A binder for this site on the polymerase beta nucleotidyltransferase domain-containing protein from Gammaproteobacteria has to handle two kinds of chemistry. An acidic, polar stretch needs hydrogen-bond partners, while the leucines and isoleucines beside it offer a nonpolar surface. Everything said here about structures and binding comes from computation, not measurement.

Target: MDCGLNERVIRQIQQVMAENPEIGKAILYGSRAKGNYRNGSDIDLTLIADNEASLILDSIYQLDEQLDALFLPYSFDLSILSEIDNSNLVQHIQRVGVVFYQKISKNSVEIS

Starting antibody Fv: VH: EVHLQQSGPELVKPGASVKMSCKTSGYTFTKHSMHWMKQSHGKSLEWIGGIYPKYDEITYNQKFKVRATLTVGRSSSTAYMDLRSLTSEDSAVYYCVRRLFIDGKLSYVWGAGTTVTVSS VL: DIVLTQSPGSLTVSLGQRATISCRASESLTFEGVSFLHWYQQKPGQSPKLLIYRASKLSFGIPARFNGSGSGTDFALTINPVEADDVATYFCQQILSLPRTFGGGTKLEIK

Numbering is sequential along each chain. Each mutant is built on and compared with the working design, the best so far.

Heavy-chain Phe101 to Gly with light-chain Leu98 to Ile — call: no predicted difference. Gly101 gives up the ring's packing on target Glu83, while Ile98 keeps the leucine's contacts with target Ser87, Asn88 and Gln91. The ring may contribute little, though the pairing could mask a cost. Neither mutation is kept.

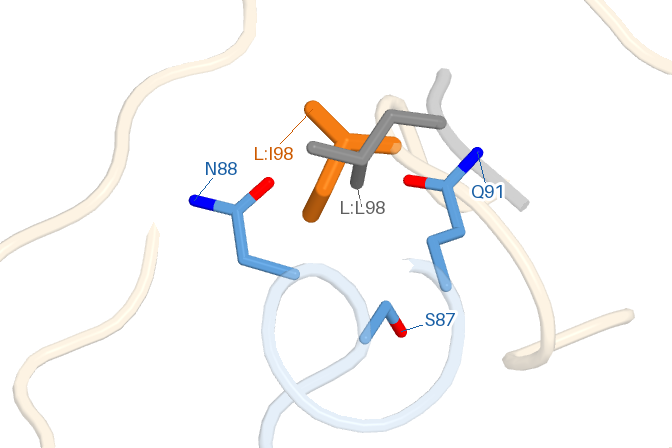
Light-chain Leu98 to Ile near target Ser87, Asn88 and Gln91, with the old side chain gray, the new one orange and target residues blue. Dashes in these pictures mark polar contacts in a single prediction; the discussion ignores those that don't recur across predictions.

From what the model says, light-chain Phe31 to Trp with light-chain Ser97 to Asn likely diminishes binding sharply. Phe31 normally rests on target Leu81, Ile93 and Gln94, and Ser97 on Gln91, but the mutant cannot be placed reliably. The larger ring may fit poorly, although either mutation could be responsible. Both are dropped.

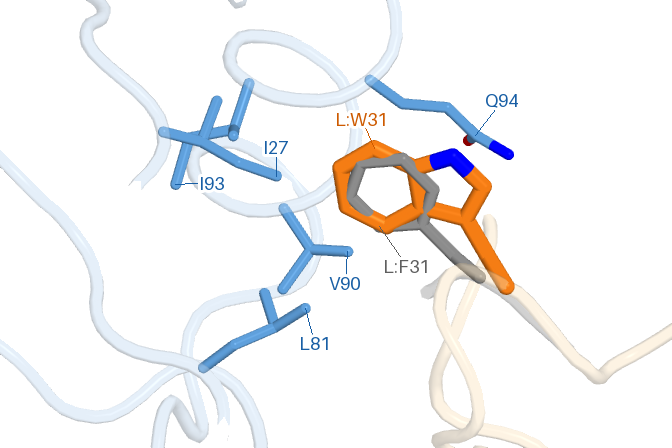
Light-chain Phe31 to Trp near target Leu81, Ile93 and Gln94.

Predicted binding strength for heavy-chain Ser33 to Ile seems far lower than for the working design. The serine hydrogen-bonds to target Asp85, which a branched hydrocarbon side chain cannot do, and no dependable binding mode emerges. Ser33 stays.

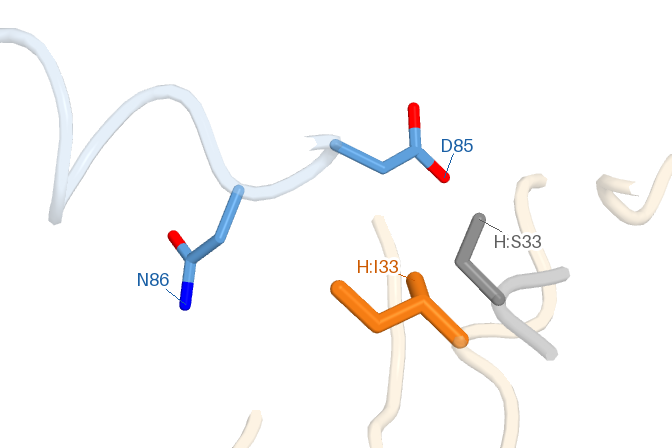
Heavy-chain Ser33 to Ile near target Asp85 and Asn86.

Summary for light-chain Leu96 to Phe: a predicted improvement. The leucine only grazes target Ser87, Val90, Gln91 and Gln94. Phenylalanine packs against Val90 and Gln94, and its backbone hydrogen-bonds to Gln91. The broader side chain probably reaches a helix surface that leucine leaves loosely covered. Phe96 joins the working design.

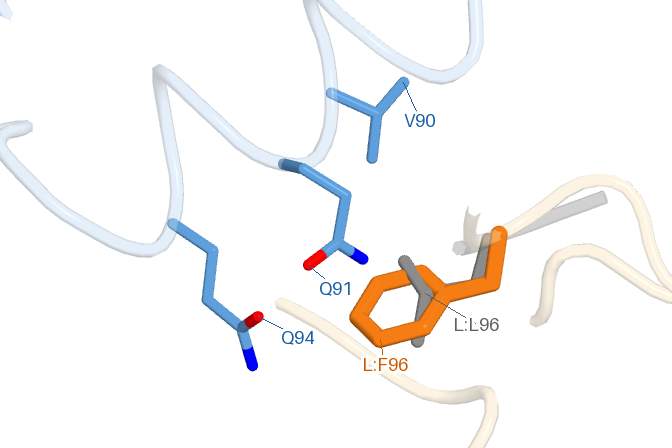
Light-chain Leu96 to Phe near target Val90, Gln91 and Gln94.

Heavy-chain Glu57 to Leu — call: worse in the prediction. The glutamate's hydrogen bond to target Asn86 gives way to a glancing contact, and heavy-chain Tyr108 loses its hydrogen bond to target Asp85. The asparagine appears to need a polar partner, so Glu57 remains.

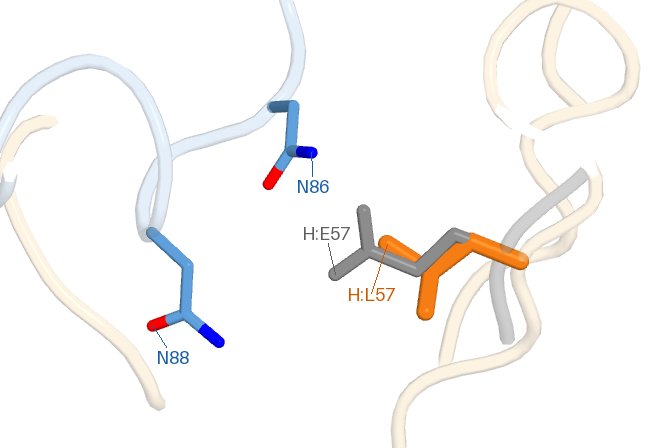
Heavy-chain Glu57 to Leu near target Asn86 and Asn88.

According to the model, light-chain Ser97 to Lys likely enhances binding. Both residues lie against target Gln91, so the contacts do not explain the gain. Lys97 is carried forward.

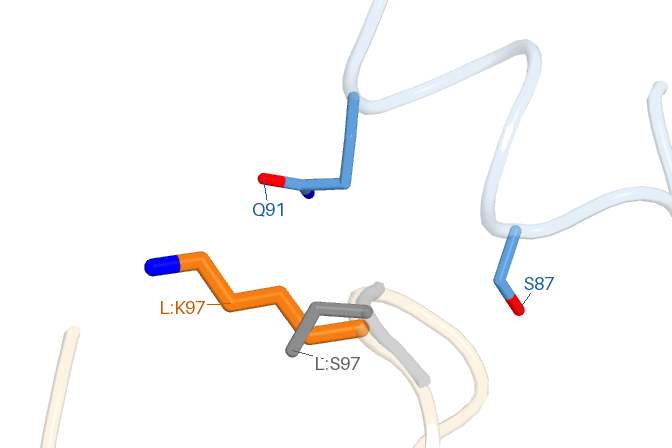
Light-chain Ser97 to Lys near target Ser87 and Gln91.

Computed binding strength for heavy-chain His32 to Tyr seems about level with the working design. Histidine has no lasting contact with the target, and tyrosine merely brushes target Leu57, suggesting a position at the margin of the interface. His32 is retained.

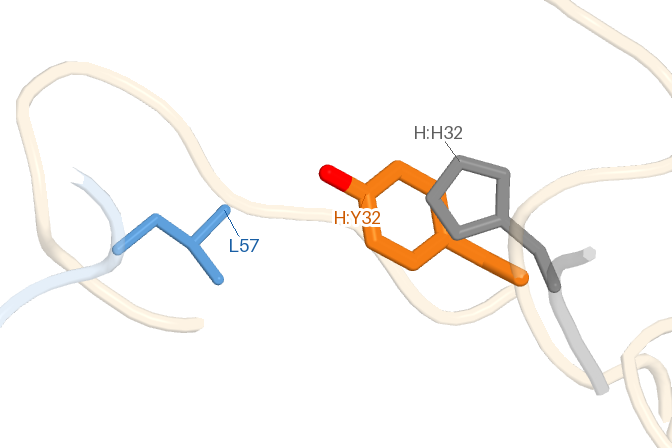
Heavy-chain His32 to Tyr near target Leu57.

Summary for heavy-chain Leu100 to Asp with light-chain Glu32 to Leu: a large predicted setback. The mutant has no trustworthy placement. Leu100 has no stable target contact to lose, whereas Glu32 forms a salt bridge with target Lys25 and packs against it, Ile27, Ile48 and Leu81. Losing that charge pair is a plausible cause, but the new aspartate could also disturb its loop. Neither is adopted.

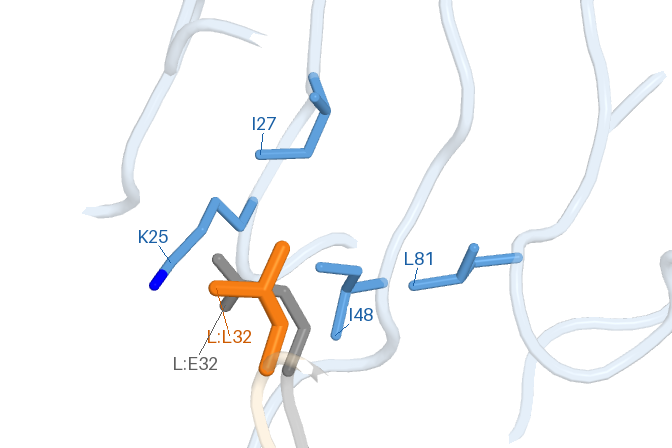
Light-chain Glu32 to Leu near target Lys25, Ile27, Ile48 and Leu81.

Heavy-chain Arg99 to Met with light-chain Ile95 to Thr — call: predicted to be better. Methionine still packs on target Asp85 but gives up arginine's salt bridge to it and hydrogen bond to the Glu83 backbone. Thr95 preserves the backbone hydrogen bond to target Ser87. Heavy-chain Leu106 and Tyr108 now pack on Glu83 and Asp85 respectively, while light-chain Phe96 loses contact with target Gln94.

Closer packing may outweigh the lost charge pair, since light-chain Arg100 still supplies one to Asp85. Neither mutation can be credited alone, and both enter the working design.

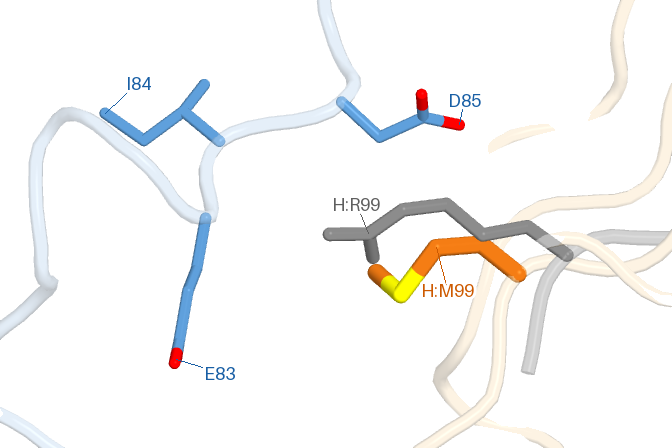
Heavy-chain Arg99 to Met near target Glu83, Ile84 and Asp85.

The model suggests that light-chain Phe31 to Leu with light-chain Glu32 to Leu greatly diminishes binding. The mutations remove both the ring on target Leu81, Ile93 and Gln94 and the charge facing Lys25, and the complex becomes uncertain. Leu32 is shared with an earlier poor mutant but is never tested alone. Both are discarded.

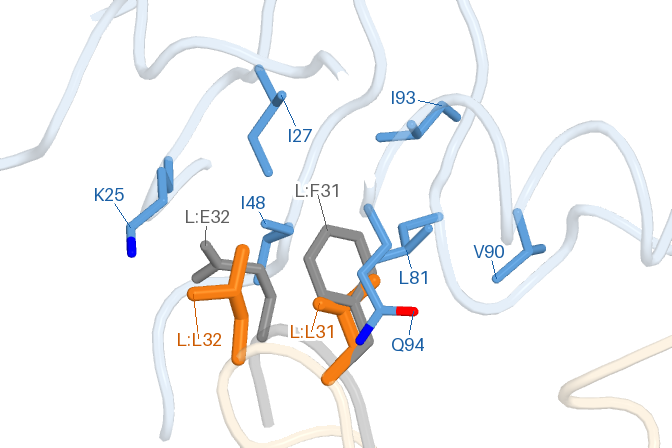
Light-chain Phe31 to Leu and Glu32 to Leu, with the designs superimposed, near target Lys25, Ile27, Leu81 and Ile93.

Predicted binding strength for heavy-chain Ser33 to Ile, on the current working design, seems essentially unchanged. Isoleucine trades the hydrogen bond to target Asp85 for packing on Asn86. Light-chain Arg100 gains a hydrogen bond to target Ser87, and heavy-chain Leu106 leaves Glu83. The same mutation is very costly in the starting design, so the mutations adopted since apparently make the serine less critical. Ser33 still stays.

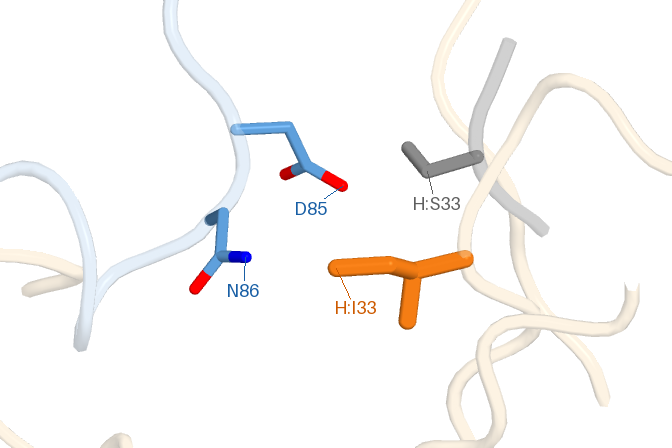
Heavy-chain Ser33 to Ile beside target Asp85 and Asn86.

Summary for heavy-chain Ser33 to Lys: a major setback in the model. Despite its complementary charge, lysine finds no steady contact to replace the bond to target Asp85. Heavy-chain Leu106 leaves target Glu83, although light-chain Phe96 regains Gln94. Since isoleucine is tolerated in this background, lysine's length or charge is a likelier problem than the missing hydrogen bond. It is rejected.

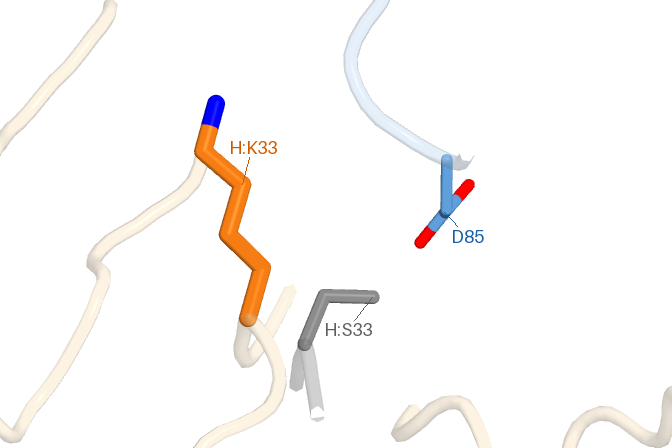
Heavy-chain Ser33 to Lys near target Asp85.

Heavy-chain Ser33 to Ile with light-chain Leu98 to Asp — call: no real difference predicted. Ile33 again rests on target Asn86, with the same changes at light-chain Arg100 and heavy-chain Leu106. Asp98 exchanges packing on target Ser87 for hydrogen bonds to Ser87 and Asn88. These may only repay the cost of taking the carboxylate out of water. The working design is unchanged.

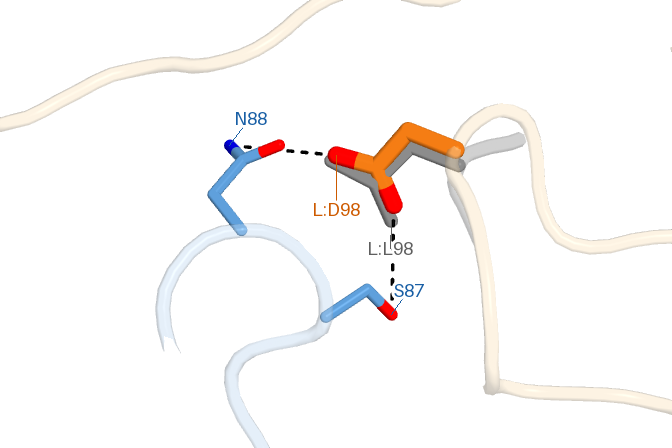
Light-chain Leu98 to Asp near target Ser87 and Asn88.

From what the model says, heavy-chain Glu57 to Leu likely diminishes binding severely in this background. The hydrogen bonds to target Asn86 and Asn88 disappear, the antibody shifts, and the new leucine lands on the target's own Leu57. Heavy-chain Leu106 also loses target Glu83. The glutamate, which stays, probably helps fix the antibody's orientation.

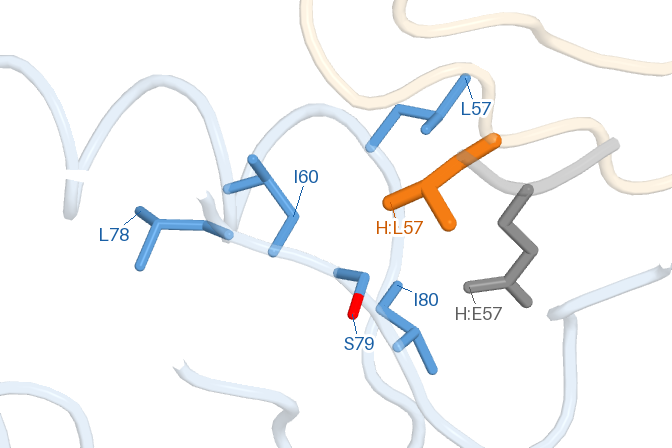
Heavy-chain Glu57 to Leu, with the designs superimposed, near target Leu57, Ile60, Leu78 and Ile80.

Modelled binding strength for light-chain Phe31 to Lys seems much lower than for the working design. A flexible, charged side chain replaces the ring on target Leu81, Ile93 and Gln94, and no convincing complex results. This largely nonpolar patch probably suits a flat hydrophobic group, and Phe31 is kept.

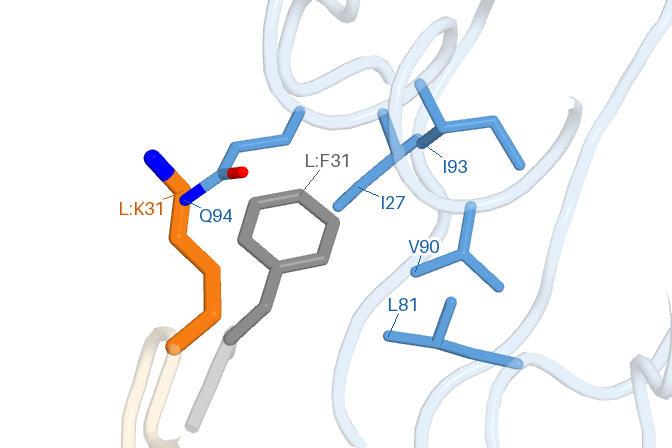
Light-chain Phe31 to Lys, with the designs superimposed, near target Leu81, Ile93 and Gln94.

Summary for light-chain Leu98 to Gln: a neutral change in the prediction. Packing on target Ser87 is replaced by a hydrogen bond to Asn88, and heavy-chain Ser33 adds packing on target Asp85. The exchange looks even, so Leu98 remains.

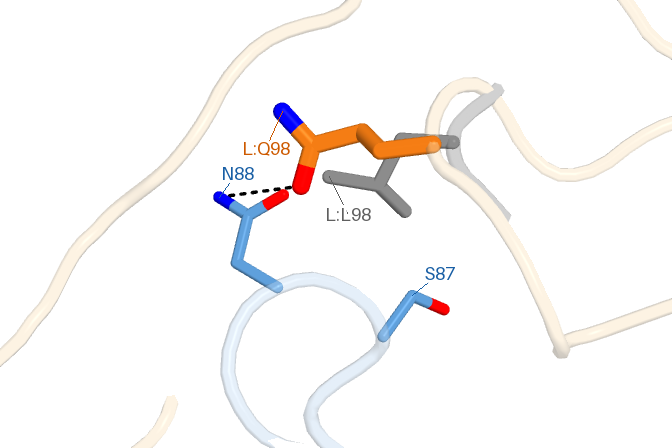
Light-chain Leu98 to Gln near target Ser87 and Asn88.

The best design overall carries heavy-chain Arg99 to Met and light-chain Ile95 to Thr, Leu96 to Phe and Ser97 to Lys. It is predicted to bind far better than the start, with a confidently modelled interface.

Final design: VH: EVHLQQSGPELVKPGASVKMSCKTSGYTFTKHSMHWMKQSHGKSLEWIGGIYPKYDEITYNQKFKVRATLTVGRSSSTAYMDLRSLTSEDSAVYYCVRMLFIDGKLSYVWGAGTTVTVSS VL: DIVLTQSPGSLTVSLGQRATISCRASESLTFEGVSFLHWYQQKPGQSPKLLIYRASKLSFGIPARFNGSGSGTDFALTINPVEADDVATYFCQQTFKLPRTFGGGTKLEIK

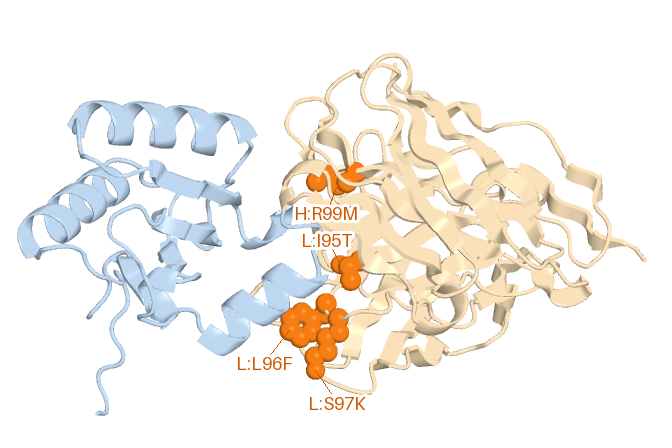
The final complex, with the target pale blue, the binder pale orange and the side chains that differ from the start as orange spheres.

On the nonpolar side of this site, the predictions favor phenylalanine at light-chain 31, over target Leu81 and Ile93, and at light-chain 96, against Val90 and Gln91. They favor lysine over serine at light-chain 97 and, less certainly, glutamate at light-chain 32 facing target Lys25.

On the polar side, they favor heavy-chain Glu57 bonding to target Asn86 and Asn88. Target Asp85 is held by heavy-chain Ser33, His35 and Tyr108 and light-chain Arg100, with uncharged heavy-chain Met99, favored together with light-chain Thr95, packed alongside. Light-chain 98 accepts polar or nonpolar side chains.

The changes to avoid are lysine at light-chain 31 or heavy-chain 33, leucine at heavy-chain 57 and, tentatively, leucine at light-chain 32. Isoleucine at heavy-chain 33 is tolerated only in the improved background and brings no predicted gain.